# Redesigning a nanobody against a DUF4232 protein

The nanobody covers a patch of loops and strands on a DUF4232 domain-containing protein from Mycobacteriales. The surface mixes methionines, glycines and prolines with polar and charged side chains.

Target sequence: MDITAHTLSPGMMHRAVELSFALAADTPPCAIGGYPGVDTGEGGPVLHARRTPRGYMGGLPRDDDTPPVVTVLPGRPARAVVEGSAMGPAGEDCPLYTSLAVTAPDSTDTRTVHTTIDTCALEVHPVTS

Starting nanobody: QVQLQESGGGLVQAGGSLRLSCAASGFTIKYYNMGWYRQAPGKEREFVAAIFWKKKTNYADSVKGRFTISRDNAKNTVYLQMNSLKPEDTAVYYCAAERMIDFRFNDYWGQGTQVTVSS

Structure prediction before any mutation:
Amino acid sequence: MDITAHTLSPGMMHRAVELSFALAADTPPCAIGGYPGVDTGEGGPVLHARRTPRGYMGGLPRDDDTPPVVTVLPGRPARAVVEGSAMGPAGEDCPLYTSLAVTAPDSTDTRTVHTTIDTCALEVHPVTS
Amino acid sequence: QVQLQESGGGLVQAGGSLRLSCAASGFTIKYYNMGWYRQAPGKEREFVAAIFWKKKTNYADSVKGRFTISRDNAKNTVYLQMNSLKPEDTAVYYCAAERMIDFRFNDYWGQGTQVTVSS
Repeated sequence: MDITAHTLSPGMMHRAVELSFALAADTPPCAIGGYPGVDTGEGGPVLHARRTPRGYMGGLPRDDDTPPVVTVLPGRPARAVVEGSAMGPAGEDCPLYTSLAVTAPDSTDTRTVHTTIDTCALEVHPVTS
Repeated sequence: QVQLQESGGGLVQAGGSLRLSCAASGFTIKYYNMGWYRQAPGKEREFVAAIFWKKKTNYADSVKGRFTISRDNAKNTVYLQMNSLKPEDTAVYYCAAERMIDFRFNDYWGQGTQVTVSS
């Protein structure tokens, strides 16, 4: 499973990164469902992403908190959104992290994903298609 | 009652400038993060610029170097100076306020002002 990320367009305080879970070369199709594990990497204290069905910038449709099962096919990755807030509760600045440690749902294989996010708190939503 | 009222939109030729104003009433902007979003026809609303209550600013990549956000807490007003306008900047521009200390999601939105940039 190849894991990549790209930054979504920010809001005022809101930050998001979309993770992509793609088949590695010569890998049979697989199904994944539920929440990735996400911790911050370099830049500040380690944040552990809280599992939430949705947030400001991503997640499951309203009225349905059930994480789907996603079939990952060549050229058809699964996706998940990681969210954060660029300001702490007391109005403080947040660290700029330059990587995330990401574990796909139901996996023990943790990958370092190079991306940036300035945040004091972290959430992750279920994988979707 | 809380209100954000945008003004300053209009028709301008490419390369021109406009200054948008957002006057707040019913609350003081002093402790709010203030910002501008825009929405072009057939597109999702997108972030343009923010100025935090501690005056840190943030801009979308598409407007960096051309747009400047500022705030005047005494006048309860936020401004967006838009220079070097392009046809791609054509949109309805919305002022928004977000509470900076309370993680409750109490966002206020203006009604929007049209900006049209002709080529």

All structures and binding changes here are computed, not measured. Each step makes replacements in the parent, the best nanobody so far, and the contact partners named always belong to the target.

## E98N and R104D

The nanobody's Glu98 lies against target Met12 and hydrogen-bonds to His14, while its Arg104 has no steady partner. What do asparagine and aspartate do here?

The variant is predicted to bind far more weakly and has no reliable pose. Asparagine may be too short for glutamate's contacts, though the charge reversal at 104 could also matter.

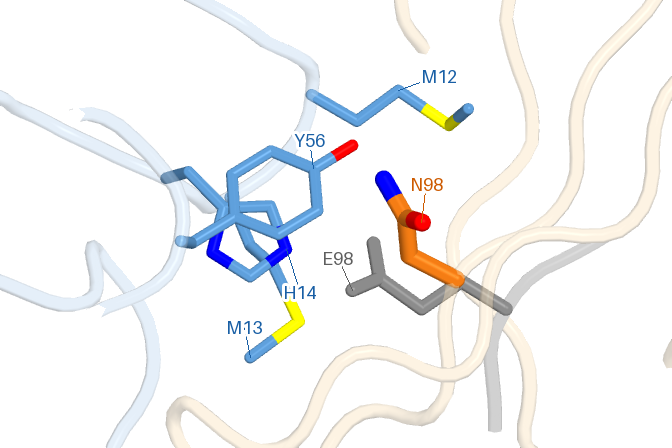
E98N, with the old side chain gray, the new one orange, and target Met12, Met13, His14 and Tyr56 blue. Dashes in these pictures mark polar contacts in a single prediction; the description keeps to bonds found in a majority of the models.

## F52A, W53Y, E98A and F103G

The binder's Phe52 touches Met12, Met13 and Met87, its Trp53 touches Met87, and its Phe103 touches Pro89. What if all three shrink, along with Glu98?

This is expected to hurt badly. The nanobody cannot be placed confidently, plausibly because so much packing surface disappears.

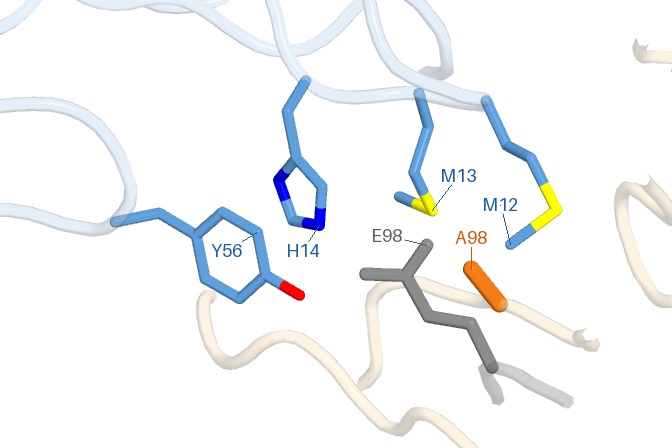
E98A beside target Met12, Met13, His14 and Tyr56.

## W53N and F103Y

How does the binder fare with asparagine replacing the tryptophan on Met87, and a hydroxyl added to the ring on Pro89?

It is predicted to bind worse, in an uncertain orientation. Both replacements add polarity at nonpolar contacts, which may be the cost.

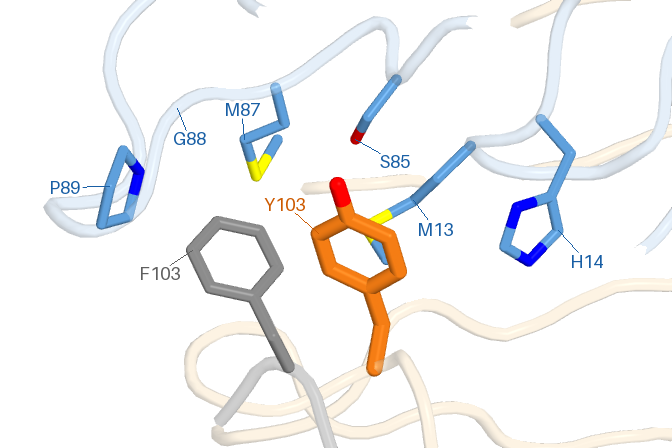
F103Y laid onto the parent's pose, near target Ser85, Met87 and Pro89.

## I29F, W53F, F105L and D107E

The binder's Ile29 has no lasting contact, and its Trp53 meets Met87. Its Phe105 rests on Tyr56, which its Asp107 grazes. Do conservative replacements matter?

Predicted binding is about the same, so the parent stays. Phe53 keeps Met87 and adds Gly91, suggesting a smaller ring can serve. Leu105 brushes Met13, His14 and Tyr56, positions 29 and 107 behave as before, and binder Asn33 gains Met12.

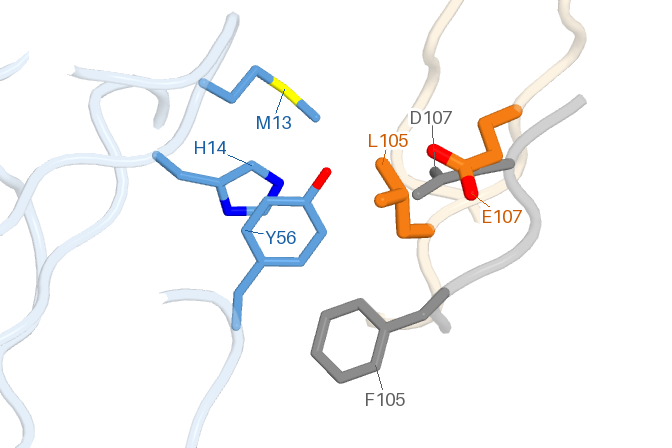
F105L and D107E with target Met13, His14 and Tyr56.

## W53V and M100Y

The binder's Met100 skims Met13, Met87 and Gly88. What if it gains a ring while Trp53, on Met87, loses its own?

The design is predicted to bind more weakly. Tyr100 settles against Met87 and Gly91, but Val53 has no steady contact, so the new ring apparently does not compensate.

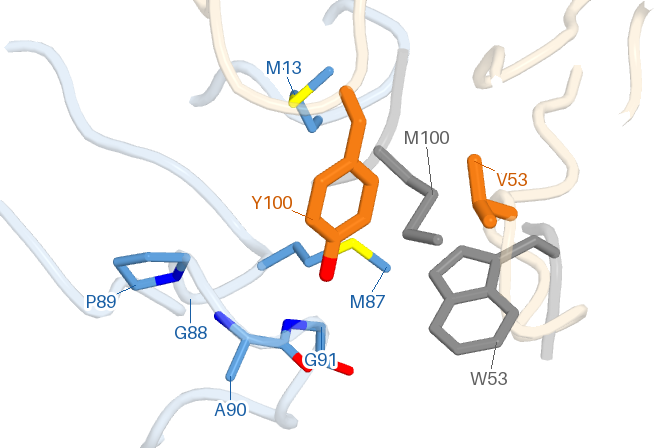
M100Y and W53V with target Met13 and the Met87 to Gly91 loop.

## K54L and E98A

The binder's Lys54 lightly touches Ala90 and Gly91, and its Glu98 meets Met12 and His14. What happens when both turn nonpolar?

The pair is expected to hurt greatly, and no dependable pose emerges. Losing glutamate's reach is one possible cause, losing lysine's charge another.

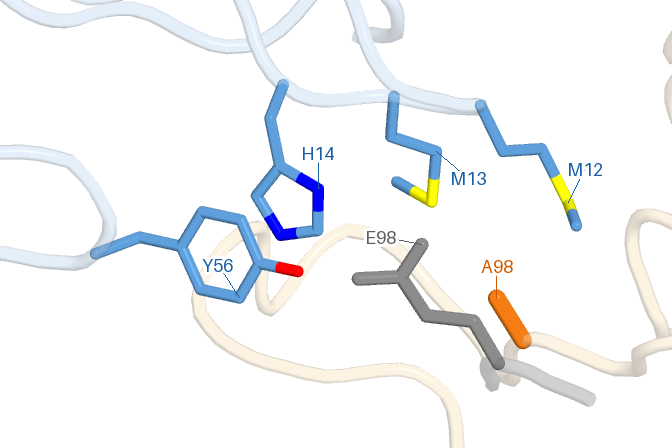
E98A near target Met12, Met13, His14 and Tyr56.

## G35S, F52D, A96S and D107S

In the nanobody, Gly35 and Ala96 graze Met12, Asp107 grazes Tyr56, and Phe52 sits among the target's methionines. How do three serines and an aspartate fare?

This variant is predicted to bind far worse, with its placement unresolved. Burying a charge among methionines is probably costly, though the serines may contribute.

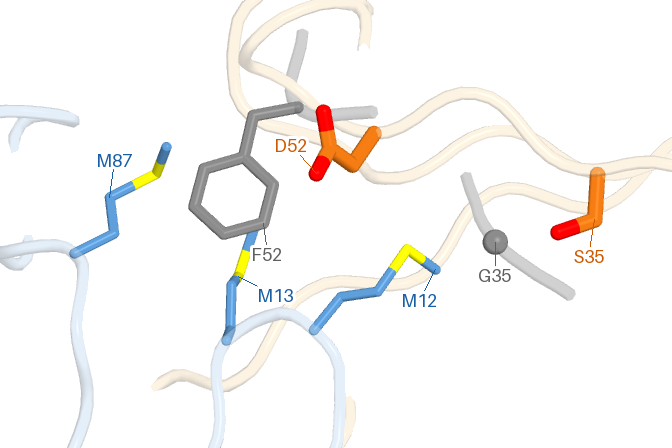
F52D and G35S with target Met12, Met13 and Met87.

## N33D and F103L

The binder's Asn33 leans on Met13, and its Phe103 on Pro89. What comes of charging the first and making the second aliphatic?

The result is predicted to bind much more weakly and lacks a trustworthy pose. Either a charge beside Met13 or the missing ring could be responsible.

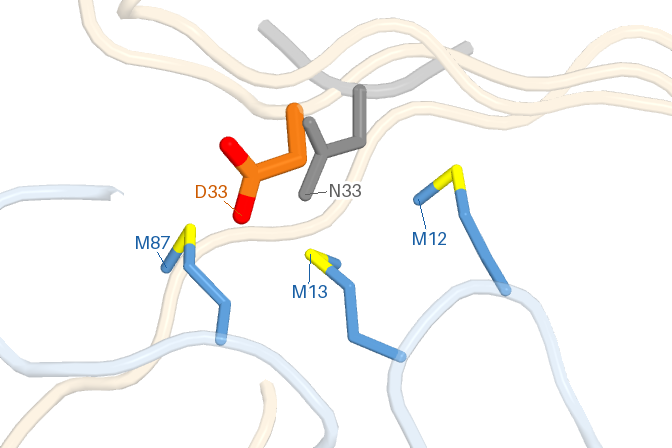
N33D with target Met12, Met13 and Met87.

## M34T and E98L

The nanobody's Met34 just reaches Met12. What if it becomes threonine, while leucine replaces Glu98 against Met12 and His14?

This is expected to hurt severely, leaving no convincing complex. Leucine, like asparagine and alanine, lacks glutamate's length and charge. Position 34 usually faces a nanobody's core, so threonine might also disturb the fold.

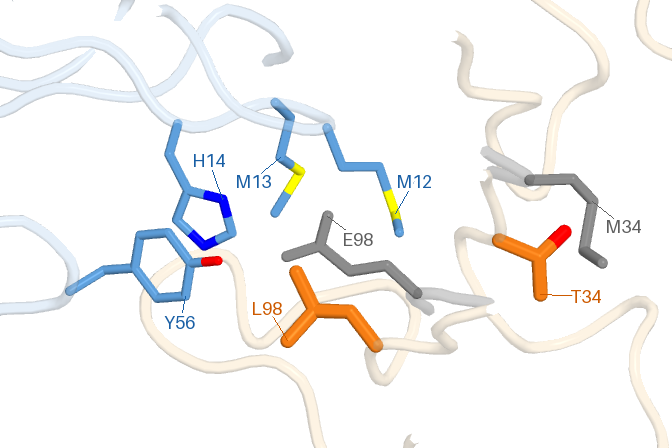
E98L and M34T with target Met12, Met13, His14 and Tyr56.

## F52S and F105Y

The binder's Phe52 contacts Met12, Met13 and Met87, and its Phe105 contacts Tyr56. What do serine and tyrosine bring?

The design is predicted to bind more tightly and becomes the parent. Ser52 still touches Met13 and Met87, Tyr105 lies against His14 and hydrogen-bonds to Ser85, and binder Trp53 gains Ala90. The new hydrogen bond may explain the gain, but neither replacement is tested alone.

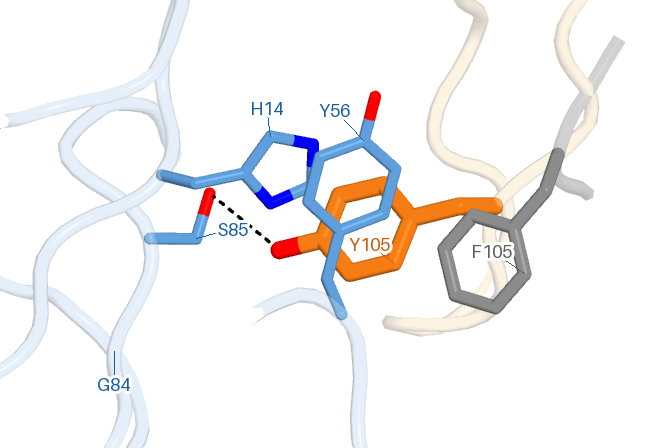
F105Y with target His14, Tyr56, Gly84 and Ser85.

## K30S, W53Y, K54L and F103G

In this parent, Trp53 meets Ala90 and Gly91, Lys54 meets Met87 and Gly91, and Phe103 meets Pro89 and Ala121. What follows from replacing them along with Lys30, which has no regular partner?

The nanobody is predicted to bind far worse and has no clear pose. Glycine at 103 removes packing and may loosen the loop, one of several possible causes.

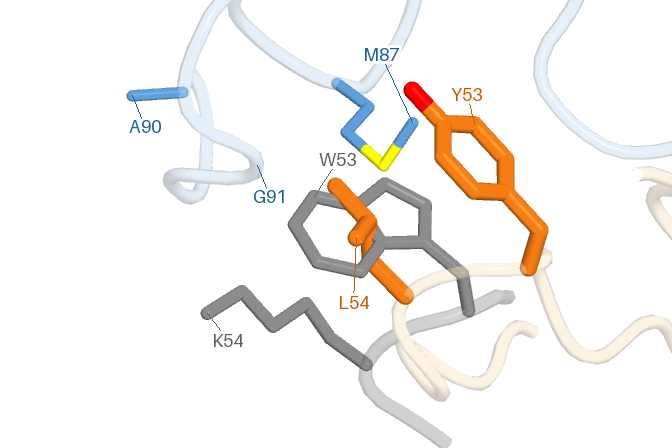
W53Y and K54L with target Met87, Ala90 and Gly91.

## G35Y and F103V

The binder's Gly35 brushes Met12, while its Phe103 covers Pro89 and Ala121. What if the first grows and the second shrinks?

These replacements are expected to hurt considerably. The pose is uncertain, but tyrosine might crowd Met12, and valine might fall short of the ring's partners.

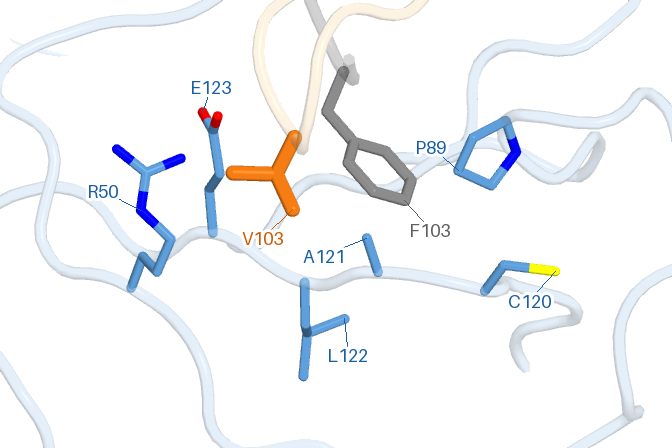
F103V with target Arg50, Pro89, Ala121 and Glu123.

## T57L, N58D, N106I and D107E

The binder's Asn58 hydrogen-bonds to the Met12 backbone and its Asp107 to Tyr56, while its Thr57 and Asn106 lack steady contacts. What does replacing all four do?

This design is predicted to bind far more tightly and is carried forward. Asp58 rests against Met13, hydrogen-bonds to its backbone and forms a salt bridge with Arg15. Leu57 grazes Met13, Ile106 grazes Met12 and Tyr56, and Glu107 has no steady partner.

Elsewhere in the binder, Lys56 gains Met13, Phe103 gains Met87, and Arg104 pairs with Glu123, while Glu98 loses His14 and Met100 loses Ser85. The new charge pairs plausibly outweigh those losses, although no single replacement can be credited.

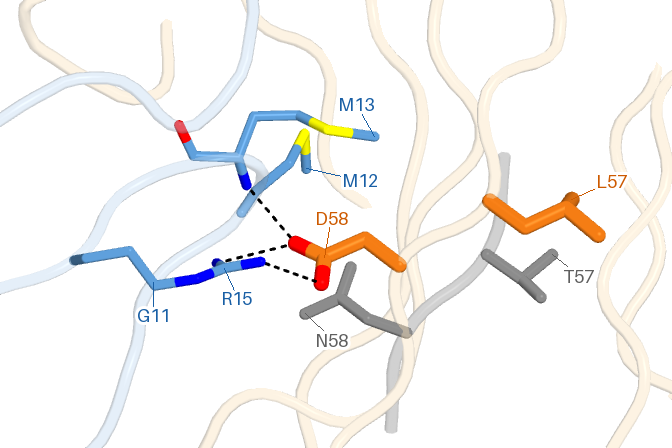
N58D and T57L with target Gly11, Met12, Met13 and Arg15.

## M34V, A50I, M100L and F103M

The parent's Ala50 sits against Met12, which its Met34 skims. Its Met100 grazes Met87, and its Phe103 now covers Ser85 and Met87. How do different hydrophobic shapes fare?

The variant is predicted to bind much worse and cannot be positioned reliably. Isoleucine may crowd Met12, and flexible methionine may substitute poorly for a flat ring.

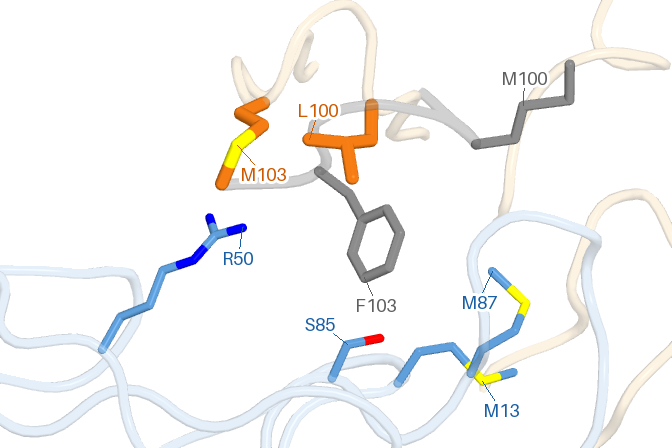
F103M and M100L laid onto the parent's pose, with target Met13, Arg50, Ser85 and Met87.

## K54L and Y105I

The binder's Lys54 now rests on Gly91, and its Tyr105 only brushes Tyr56. What do branched hydrophobic side chains do here?

The design is predicted to bind far more weakly, so the parent stays. Leu54 nevertheless lies against Ala90 and Gly91, and Ile105 against Tyr56. These contacts do not explain the loss.

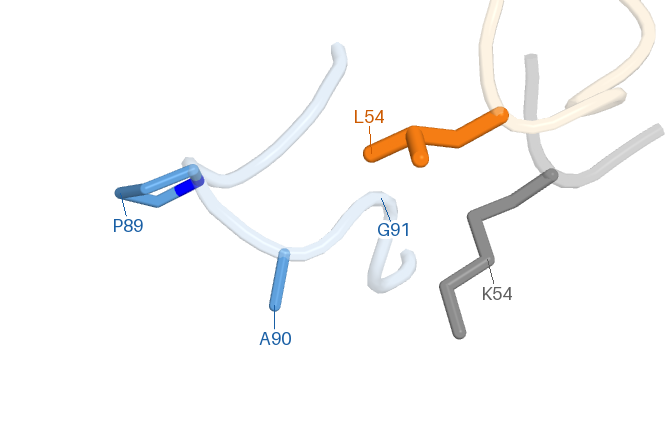
K54L with target Pro89, Ala90 and Gly91.

## The design with F52S, T57L, N58D, F105Y, N106I and D107E

The best design carries these six replacements and is predicted to bind far better than the start, with moderate confidence in its modelled interface.

Final nanobody: QVQLQESGGGLVQAGGSLRLSCAASGFTIKYYNMGWYRQAPGKEREFVAAISWKKKLDYADSVKGRFTISRDNAKNTVYLQMNSLKPEDTAVYYCAAERMIDFRYIEYWGQGTQVTVSS

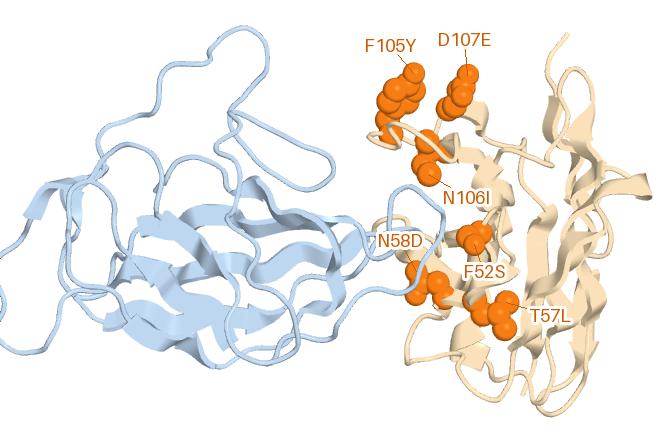
The final complex, with the target pale blue, the binder pale orange and side chains that differ from the start as orange spheres.

## What this target wants from a binder

The predictions favor covering the target's methionines and pairing the charges around them. Binder Tyr37, Phe47, Ala50 and Glu98 surround target Met12, with Tyr37 hydrogen-bonding to its backbone. Salt bridges link binder Asp58 to Arg15, Lys56 to Asp93, and Arg104 to Glu123, suggesting an acid at 58 and bases at 56 and 104.

Along the target's Ser85 to Gly91 stretch, the favored binder has a small, neutral serine at 52, an aromatic ring at 53, lysine at 54 and phenylalanine at 103. Tyrosine at 105 also looks worth keeping, despite its light final contact.

The predictions disfavor replacing the binder's Glu98, Phe103 or Lys54, placing acids at 33 or 52, and adding bulk at 35 or 50 beside target Met12. Every step combines replacements, so each of these preferences remains an inference.